# A helical minibinder against a Paenibacillus DUF1934 protein

The starting design is an 83-residue helical minibinder that lays its second helix across the strands of its target, a DUF1934 domain-containing protein from Paenibacillus. Its third helix rests against neighbouring loops.

Target sequence: MEFEHMPHNAKVQIRLHSHHDGEDVVQELPGEAIMRGKHLYIRYDEPQEGPEGGTTRNTVKIGPDELKLIRHGEVQSEQSFALGRRLPGFYRSPYLSLNMSAHTQKLDIRMDGFTGHVSWTYDLYVFEDFSGHFAISLHIQEEQQS

Starting binder: GDDVADLLERIVEAIFEYLLENAPDASERELLREPRLLVKALLRQIRKKADSGDDDEEVEELFEKIFRVLFEVARARYNDEDQ

Predicted complex (target, then binder):
Amino acid sequence: MEFEHMPHNAKVQIRLHSHHDGEDVVQELPGEAIMRGKHLYIRYDEPQEGPEGGTTRNTVKIGPDELKLIRHGEVQSEQSFALGRRLPGFYRSPYLSLNMSAHTQKLDIRMDGFTGHVSWTYDLYVFEDFSGHFAISLHIQEEQQS
Amino acid sequence: GDDVADLLERIVEAIFEYLLENAPDASERELLREPRLLVKALLRQIRKKADSGDDDEEVEELFEKIFRVLFEVARARYNDEDQ
Repeated sequence: MEFEHMPHNAKVQIRLHSHHDGEDVVQELPGEAIMRGKHLYIRYDEPQEGPEGGTTRNTVKIGPDELKLIRHGEVQSEQSFALGRRLPGFYRSPYLSLNMSAHTQKLDIRMDGFTGHVSWTYDLYVFEDFSGHFAISLHIQEEQQS
Repeated sequence: GDDVADLLERIVEAIFEYLLENAPDASERELLREPRLLVKALLRQIRKKADSGDDDEEVEELFEKIFRVLFEVARARYNDEDQ
């Protein structure tokens, strides 16, 4: 499409807050946001290298009432989240492959263009066993162009 | 048996407690979260299979997976110290 209106991407600043097992971790990361159809894609690199020195890139695919976390690189993983549902996922690294699932308890998506807030909580199951409760929030701020 | 699984669990918990107590910042603690969760899930499987009298080959595969995750943790820590 050669028209100017909004096959749209932007650089963003991401603040990722995760809570699990009584511990909070906050990471501030540069990223990219892409709007495609009804989905917003947020992409950023994990700050640490994988087990063989390679990188892993995260894509958060945000829909109207669902969210998918995709990790691609030395770690490959996909996990979908939808309010009130237990959805399948997987984790693969060079040394380990596991099937997982997540039962989403809260999902709040508040985006205005490329700026906003996404948060969700879920129970993670590995080998059909409850393995942890997670609360994740993602603050996304579109960067100003100078 | 159960005695071996109990010993392994105590060793793994001690390793992760040590690594978490000695992590220099929250970023390093975050790196340990996923491996710890994976190892705990594998240990639960070992206990279930030991309790049910399941095939020793499956239990051995689970032990191998635990050691592979611990190896990943050791490599990650070594690489960070070089930086």

On helix 2, binder L37, L38, A41 and L42 meet a hydrophobic stretch of the target made of Y91, L96, L98, L124, V126, F127 and F134. Around it, binder R29, E34 and K48 form salt bridges with target E23, R71 and D129, respectively. Helix 3 touches target P51, Y95 and L96.

All structures and effects here come from computational prediction, and none has been confirmed by experiment. Every substitution is in the binder, and each design is compared with the baseline, meaning the best design so far.

## Binder positions facing target V126, Y95 and E23

True or false: with A41N, the binder no longer binds as well as the baseline? True, its predicted binding is far weaker. Binder A41 sits in the middle of helix 2, against target V126, and with asparagine there the model cannot place the binder reliably. A larger, polar side chain probably fits poorly against this nonpolar surface.

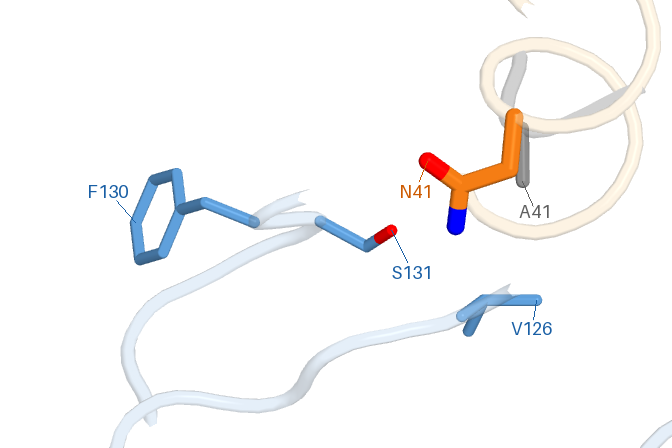
A41N laid onto the earlier design's pose near target V126, F130 and S131, with the old side chain gray, the new one orange and target residues blue. Throughout, dashed lines are the polar contacts of just the one model drawn; the text goes by what most predictions agree on, which may be fewer bonds.

Does R68Y improve on the baseline? No, predicted binding is on a par. On helix 3, the tyrosine lies against target Y95 just as the arginine does, while binder E72 loses touch with that ring. An aromatic partner for Y95 seems to add nothing overall.

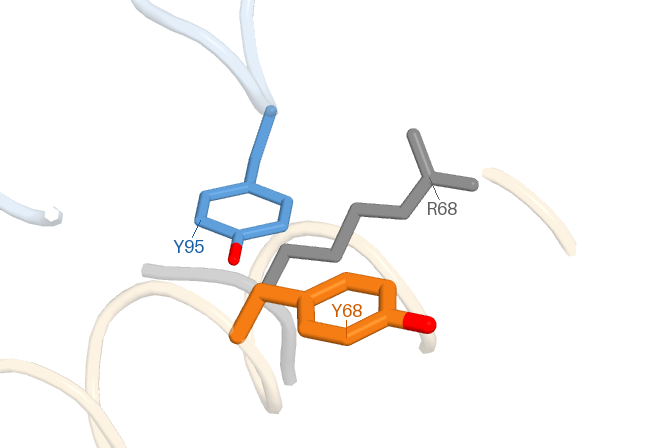
R68Y beside target Y95.

Is R68S a favourable change? It is predicted to be neutral. Even the small serine reaches target Y95, which suggests that neither the length nor the charge of arginine matters much here.

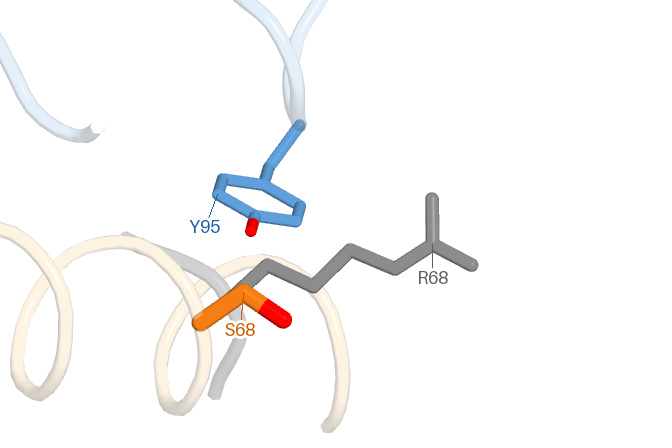
R68S beside target Y95.

Is it true that R29E leaves the binder weaker than the baseline? Yes, it is predicted to bind less well. Binder R29, early in helix 2, forms a salt bridge with target E23, and the glutamate version has no dependable modelled pose. Repulsion between the two acidic side chains is a likely cause.

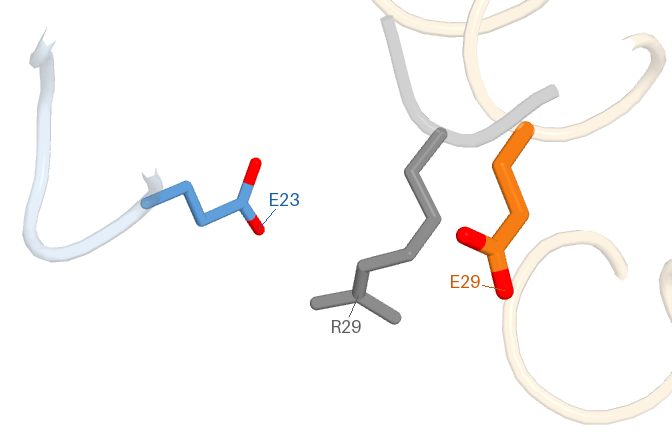
R29E with target E23.

Compared with the baseline, does R29Y bind better? No, the two are level in the prediction. Tyrosine trades the salt bridge for a hydrogen bond to target E23 and rests against both E23 and V25, while binder E30 loses its contact with V25. The position apparently can do without a positive charge, although it takes a negative one badly.

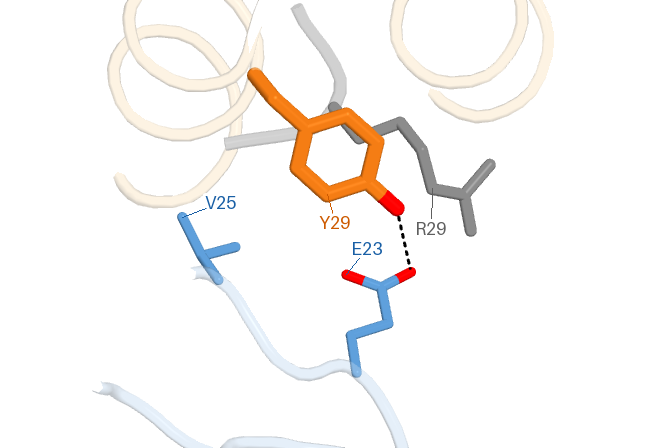
R29Y with target E23 and V25.

## The hydrophobic patch and its flanks

Would L38F be good for binding? Yes, the prediction is favourable. Binder L38, on helix 2, nestles against target Y91, L96 and L98. Phenylalanine keeps those partners and also reaches target M100, so the larger ring plausibly fills the patch more completely. Elsewhere, binder S27 picks up target Q48, and binder E72 comes close to the like-charged target E52. L38F joins the baseline.

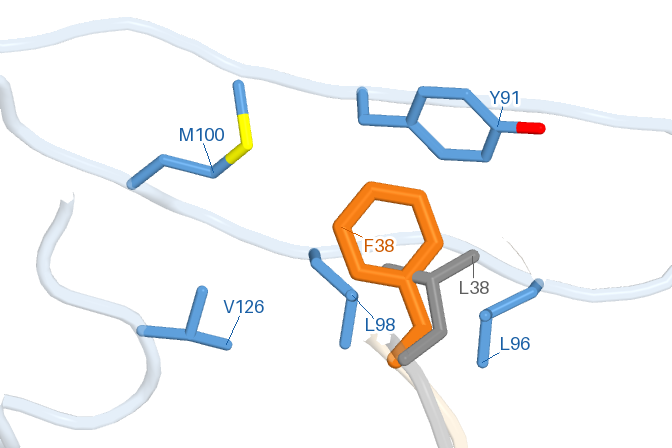
L38F among target Y91, L96, L98, M100 and V126.

True or false: S27G, F38S and R75M together cost the binder some affinity? True, and the predicted loss is large. In the baseline, binder S27 touches target Q48, F38 fills the hydrophobic patch, and R75 on helix 3 forms a salt bridge with target E52. The new design settles into no trustworthy pose. Each substitution removes a contacting side chain, so this design alone cannot apportion the blame.

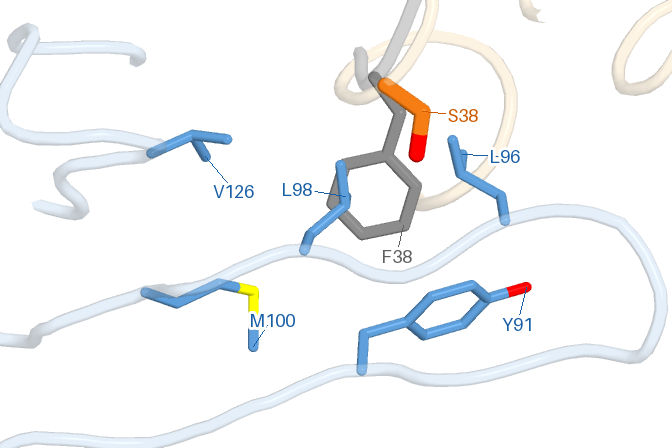
F38S with target Y91, L96, L98, M100 and V126.

Does combining L8V, L31Y and R44K improve binding? Yes, predicted binding improves. Position 8, on helix 1, has no lasting contact with the target before or after. On helix 2, Y31 leans on target Q48 as the leucine does, and K44 lies against target D129 in place of arginine's hydrogen bond to target S131.

Binder R75 also settles against target P51, binder E72 is no longer close to target E52, and binder E30 loses target V25. Less repulsion near E52 may help, but no single substitution can be credited. All three are carried forward.

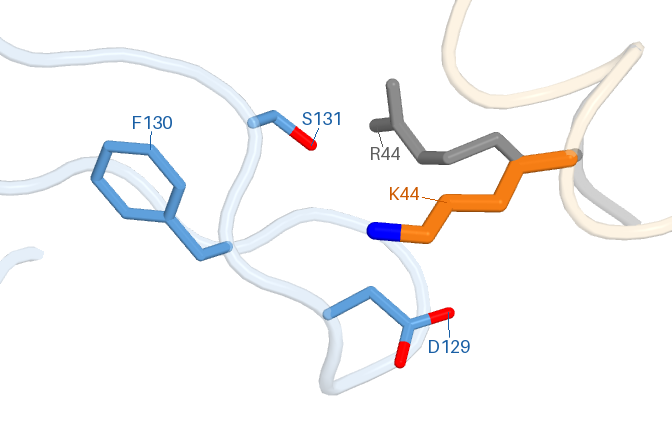
R44K near target D129, F130 and S131.

Is E30Q a change for the better? It is neither helpful nor harmful in the model. On helix 2, glutamine keeps the glutamate's hydrogen bond to target S18 and its contact with target Q27, though binder K44 slips off target D129. The site seems content with a polar group, charged or not.

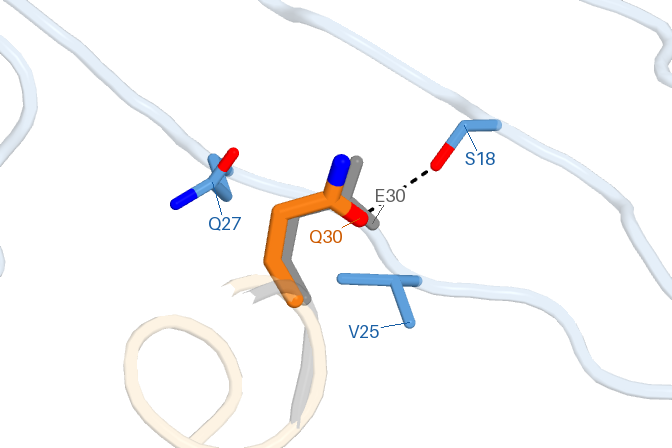
E30Q with target S18, V25 and Q27.

True or false: with L42R, F71K and R75N, the binder falls short of the baseline? True, it is expected to bind far less well. R42 still lies on target F127, but puts a charge where leucine offers a nonpolar surface. On helix 3, F71 only grazes target Y95, and K71 makes no consistent contact. N75 gives up arginine's hydrogen bonds to target Y95 and the P51 backbone, its packing on P51 and its salt bridge with target E52.

The changes spread along helix 2, where binder F38 loses target Y91 and binder R33 loses its hydrogen bond to target S18 and approaches the like-charged target R71. Any of the three substitutions could be responsible.

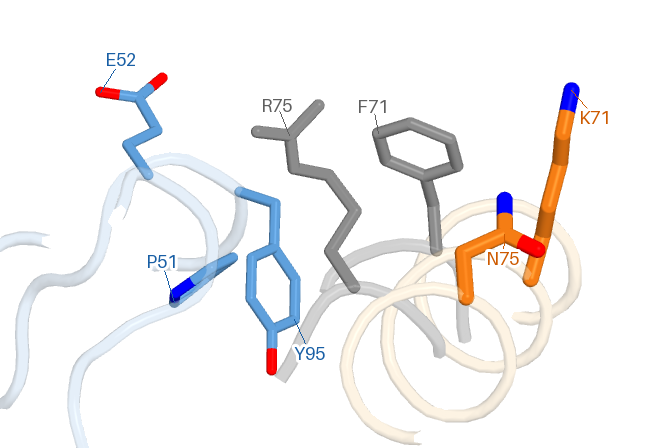
R75N and F71K near target P51, E52 and Y95.

Does F38S on its own beat the baseline? No, predicted binding declines sharply. Serine scarcely reaches target Y91, L96 and L98, which the phenylalanine covers. Binder L37 also shifts from target L124 and S131 to H20, and binder L42 meets target L96. With phenylalanine ahead of leucine and serine far behind, this patch appears to reward hydrophobic bulk. F38S may also be enough to explain the loss in the earlier design that contains it.

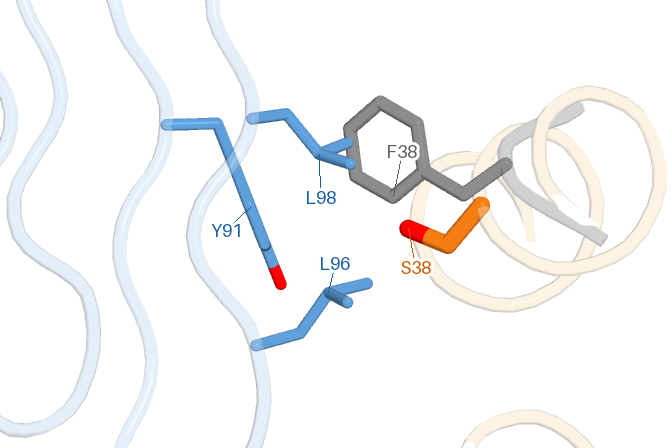
F38S with target Y91, L96 and L98.

## Helix 3, the target's loops and the polar rim

Are Q45R, R68S and A76V favourable as a set? Their predicted effect is neutral. On helix 2, R45 stays on target F127 but lacks glutamine's hydrogen bond to target D129, and binder A41 loses F127. S68 keeps the contact with target Y95. On helix 3, A76 only brushes the target's E49–P51 loop, whereas valine sits against target Q48, G50 and P51, and binder E28 and D80 also engage Q48. Gains and losses may be cancelling.

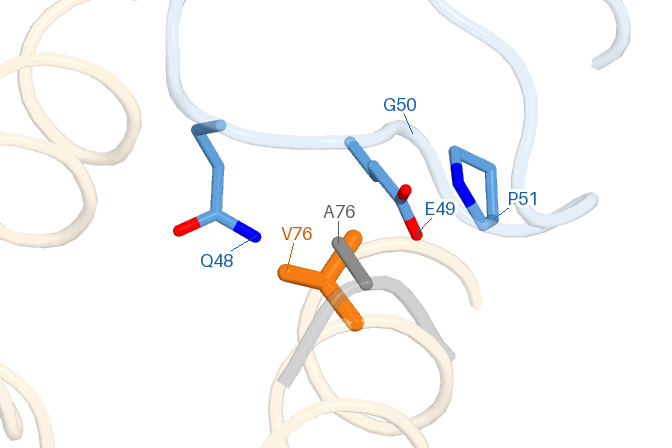
A76V with target Q48, E49, G50 and P51.

Is it true that R29M, Q45A and R68Y weaken binding? Yes, by a wide margin in the prediction. In this baseline, binder R29 hardly meets target V25, Q45 lies on target F127 and hydrogen bonds to D129, and R68 touches target Y95. The model finds no convincing placement for the new design. R68Y is neutral in the starting design, so suspicion leans toward Q45A or R29M, but neither is tested alone.

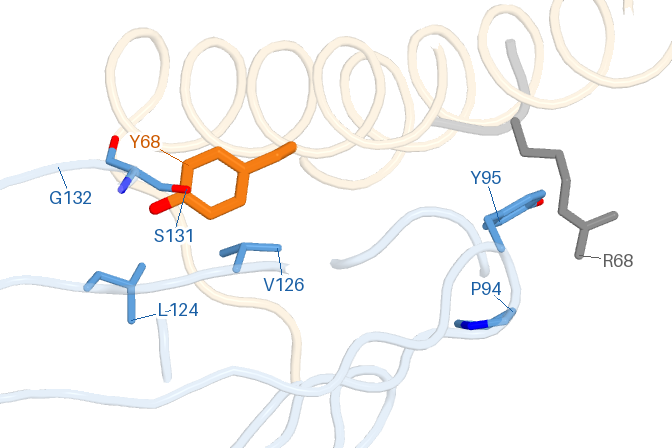
R68Y laid onto the earlier design's pose, with target P94, Y95, L124, V126, S131 and G132.

Does R68S alone improve the current baseline? No, modelled binding is again about the same. Serine takes over arginine's contact with target Y95, reinforcing the impression that this position is tolerant.

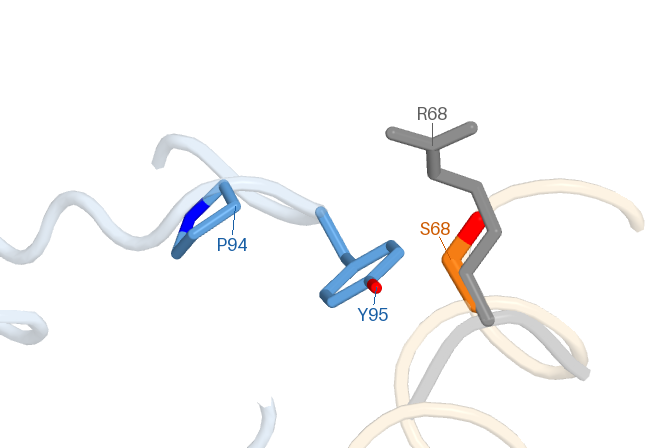
R68S near target P94 and Y95.

Is A76V favourable by itself? Yes, it is predicted to strengthen binding. Valine's extra methyl groups appear to close the gap that alanine leaves, settling against target Q48, G50 and P51. Binder E28 now touches target Q48, binder D80 hydrogen bonds to it, and binder F38 reaches target V126. Since R68S is neutral alone, Q45R may be what masks this benefit in the earlier combination. A76V becomes part of the baseline.

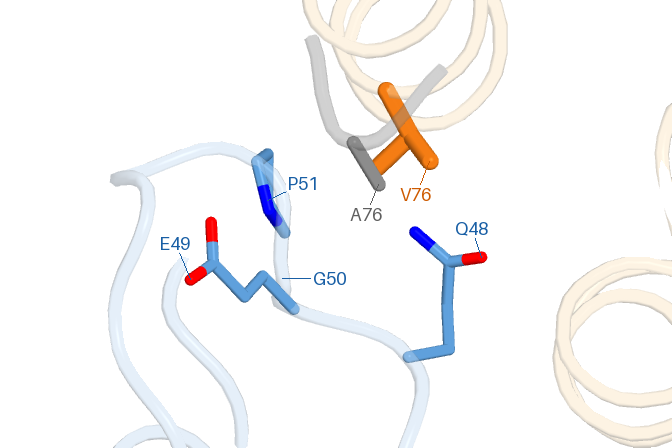
A76V beside target Q48, E49, G50 and P51.

True or false: R75L makes the binder worse than the baseline? False, it is expected to bind just as well. Leucine gives up the salt bridge with target E52 and the hydrogen bond to the backbone of target P51, but stays against the proline. Binder E72 gains a hydrogen bond to target S93. Arginine's polar contacts therefore seem dispensable in this baseline.

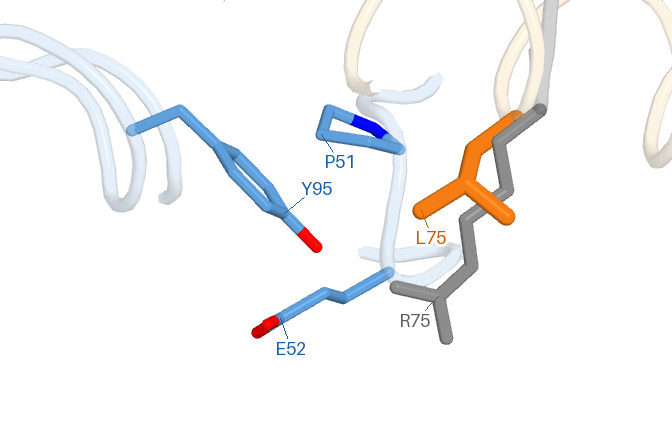
R75L with target P51, E52 and Y95.

Do E30Q, K65R and E72N together improve binding? No, the prediction puts them on a par with the baseline. Q30 keeps glutamate's contacts with target S18 and Q27. On helix 3, R65 only skims target L96, where lysine lies more closely, and N72 holds on to target P51 and Y95 as glutamate does. Binder S27 and E28 lose target Q48, with little apparent net cost.

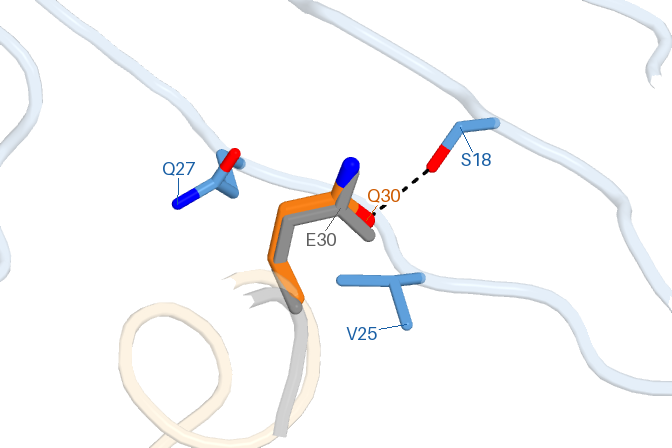
E30Q near target S18, V25 and Q27.

## The whole interface

The best design carries L8V, L31Y, L38F, R44K and A76V. It is predicted to bind far better than the starting design, and its interface is modelled with confidence.

Final binder: GDDVADLVERIVEAIFEYLLENAPDASEREYLREPRLFVKALLKQIRKKADSGDDDEEVEELFEKIFRVLFEVARVRYNDEDQ

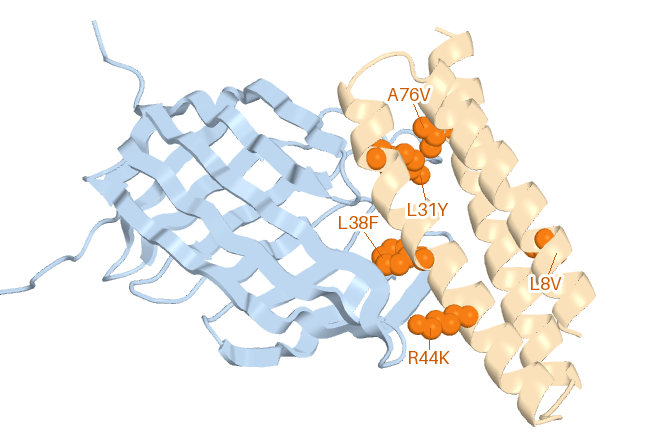
The final complex, with the target pale blue, the binder pale orange and the side chains that differ from the start shown as orange spheres.

The predictions favour a hydrophobic centre on helix 2. Binder position 38 does best with a large nonpolar side chain, phenylalanine among those tried, against target Y91, L96 and L98. Position 41 prefers alanine to asparagine against target V126, with binder L37 and L42 completing the surface. On helix 3, valine at 76 suits the target's Q48–P51 loop better than alanine.

Around that centre, the best design pairs binder E34 with target R71, and binder Q45 and K48 with target D129, although none of these is tested alone. Y31 and K44 are supported only as a group with V8. The model allows more freedom at the rim, accepting arginine, tyrosine or serine at 68, glutamate or glutamine at 30, arginine or tyrosine at 29, and arginine or leucine at 75.

The predictions argue against a small polar residue at binder position 38, a larger polar one at 41, and an acidic one at 29 facing target E23. Substitutions such as L42R, F71K, R75N, R29M and Q45A also call for caution, though they appear only in combinations that are predicted to bind poorly.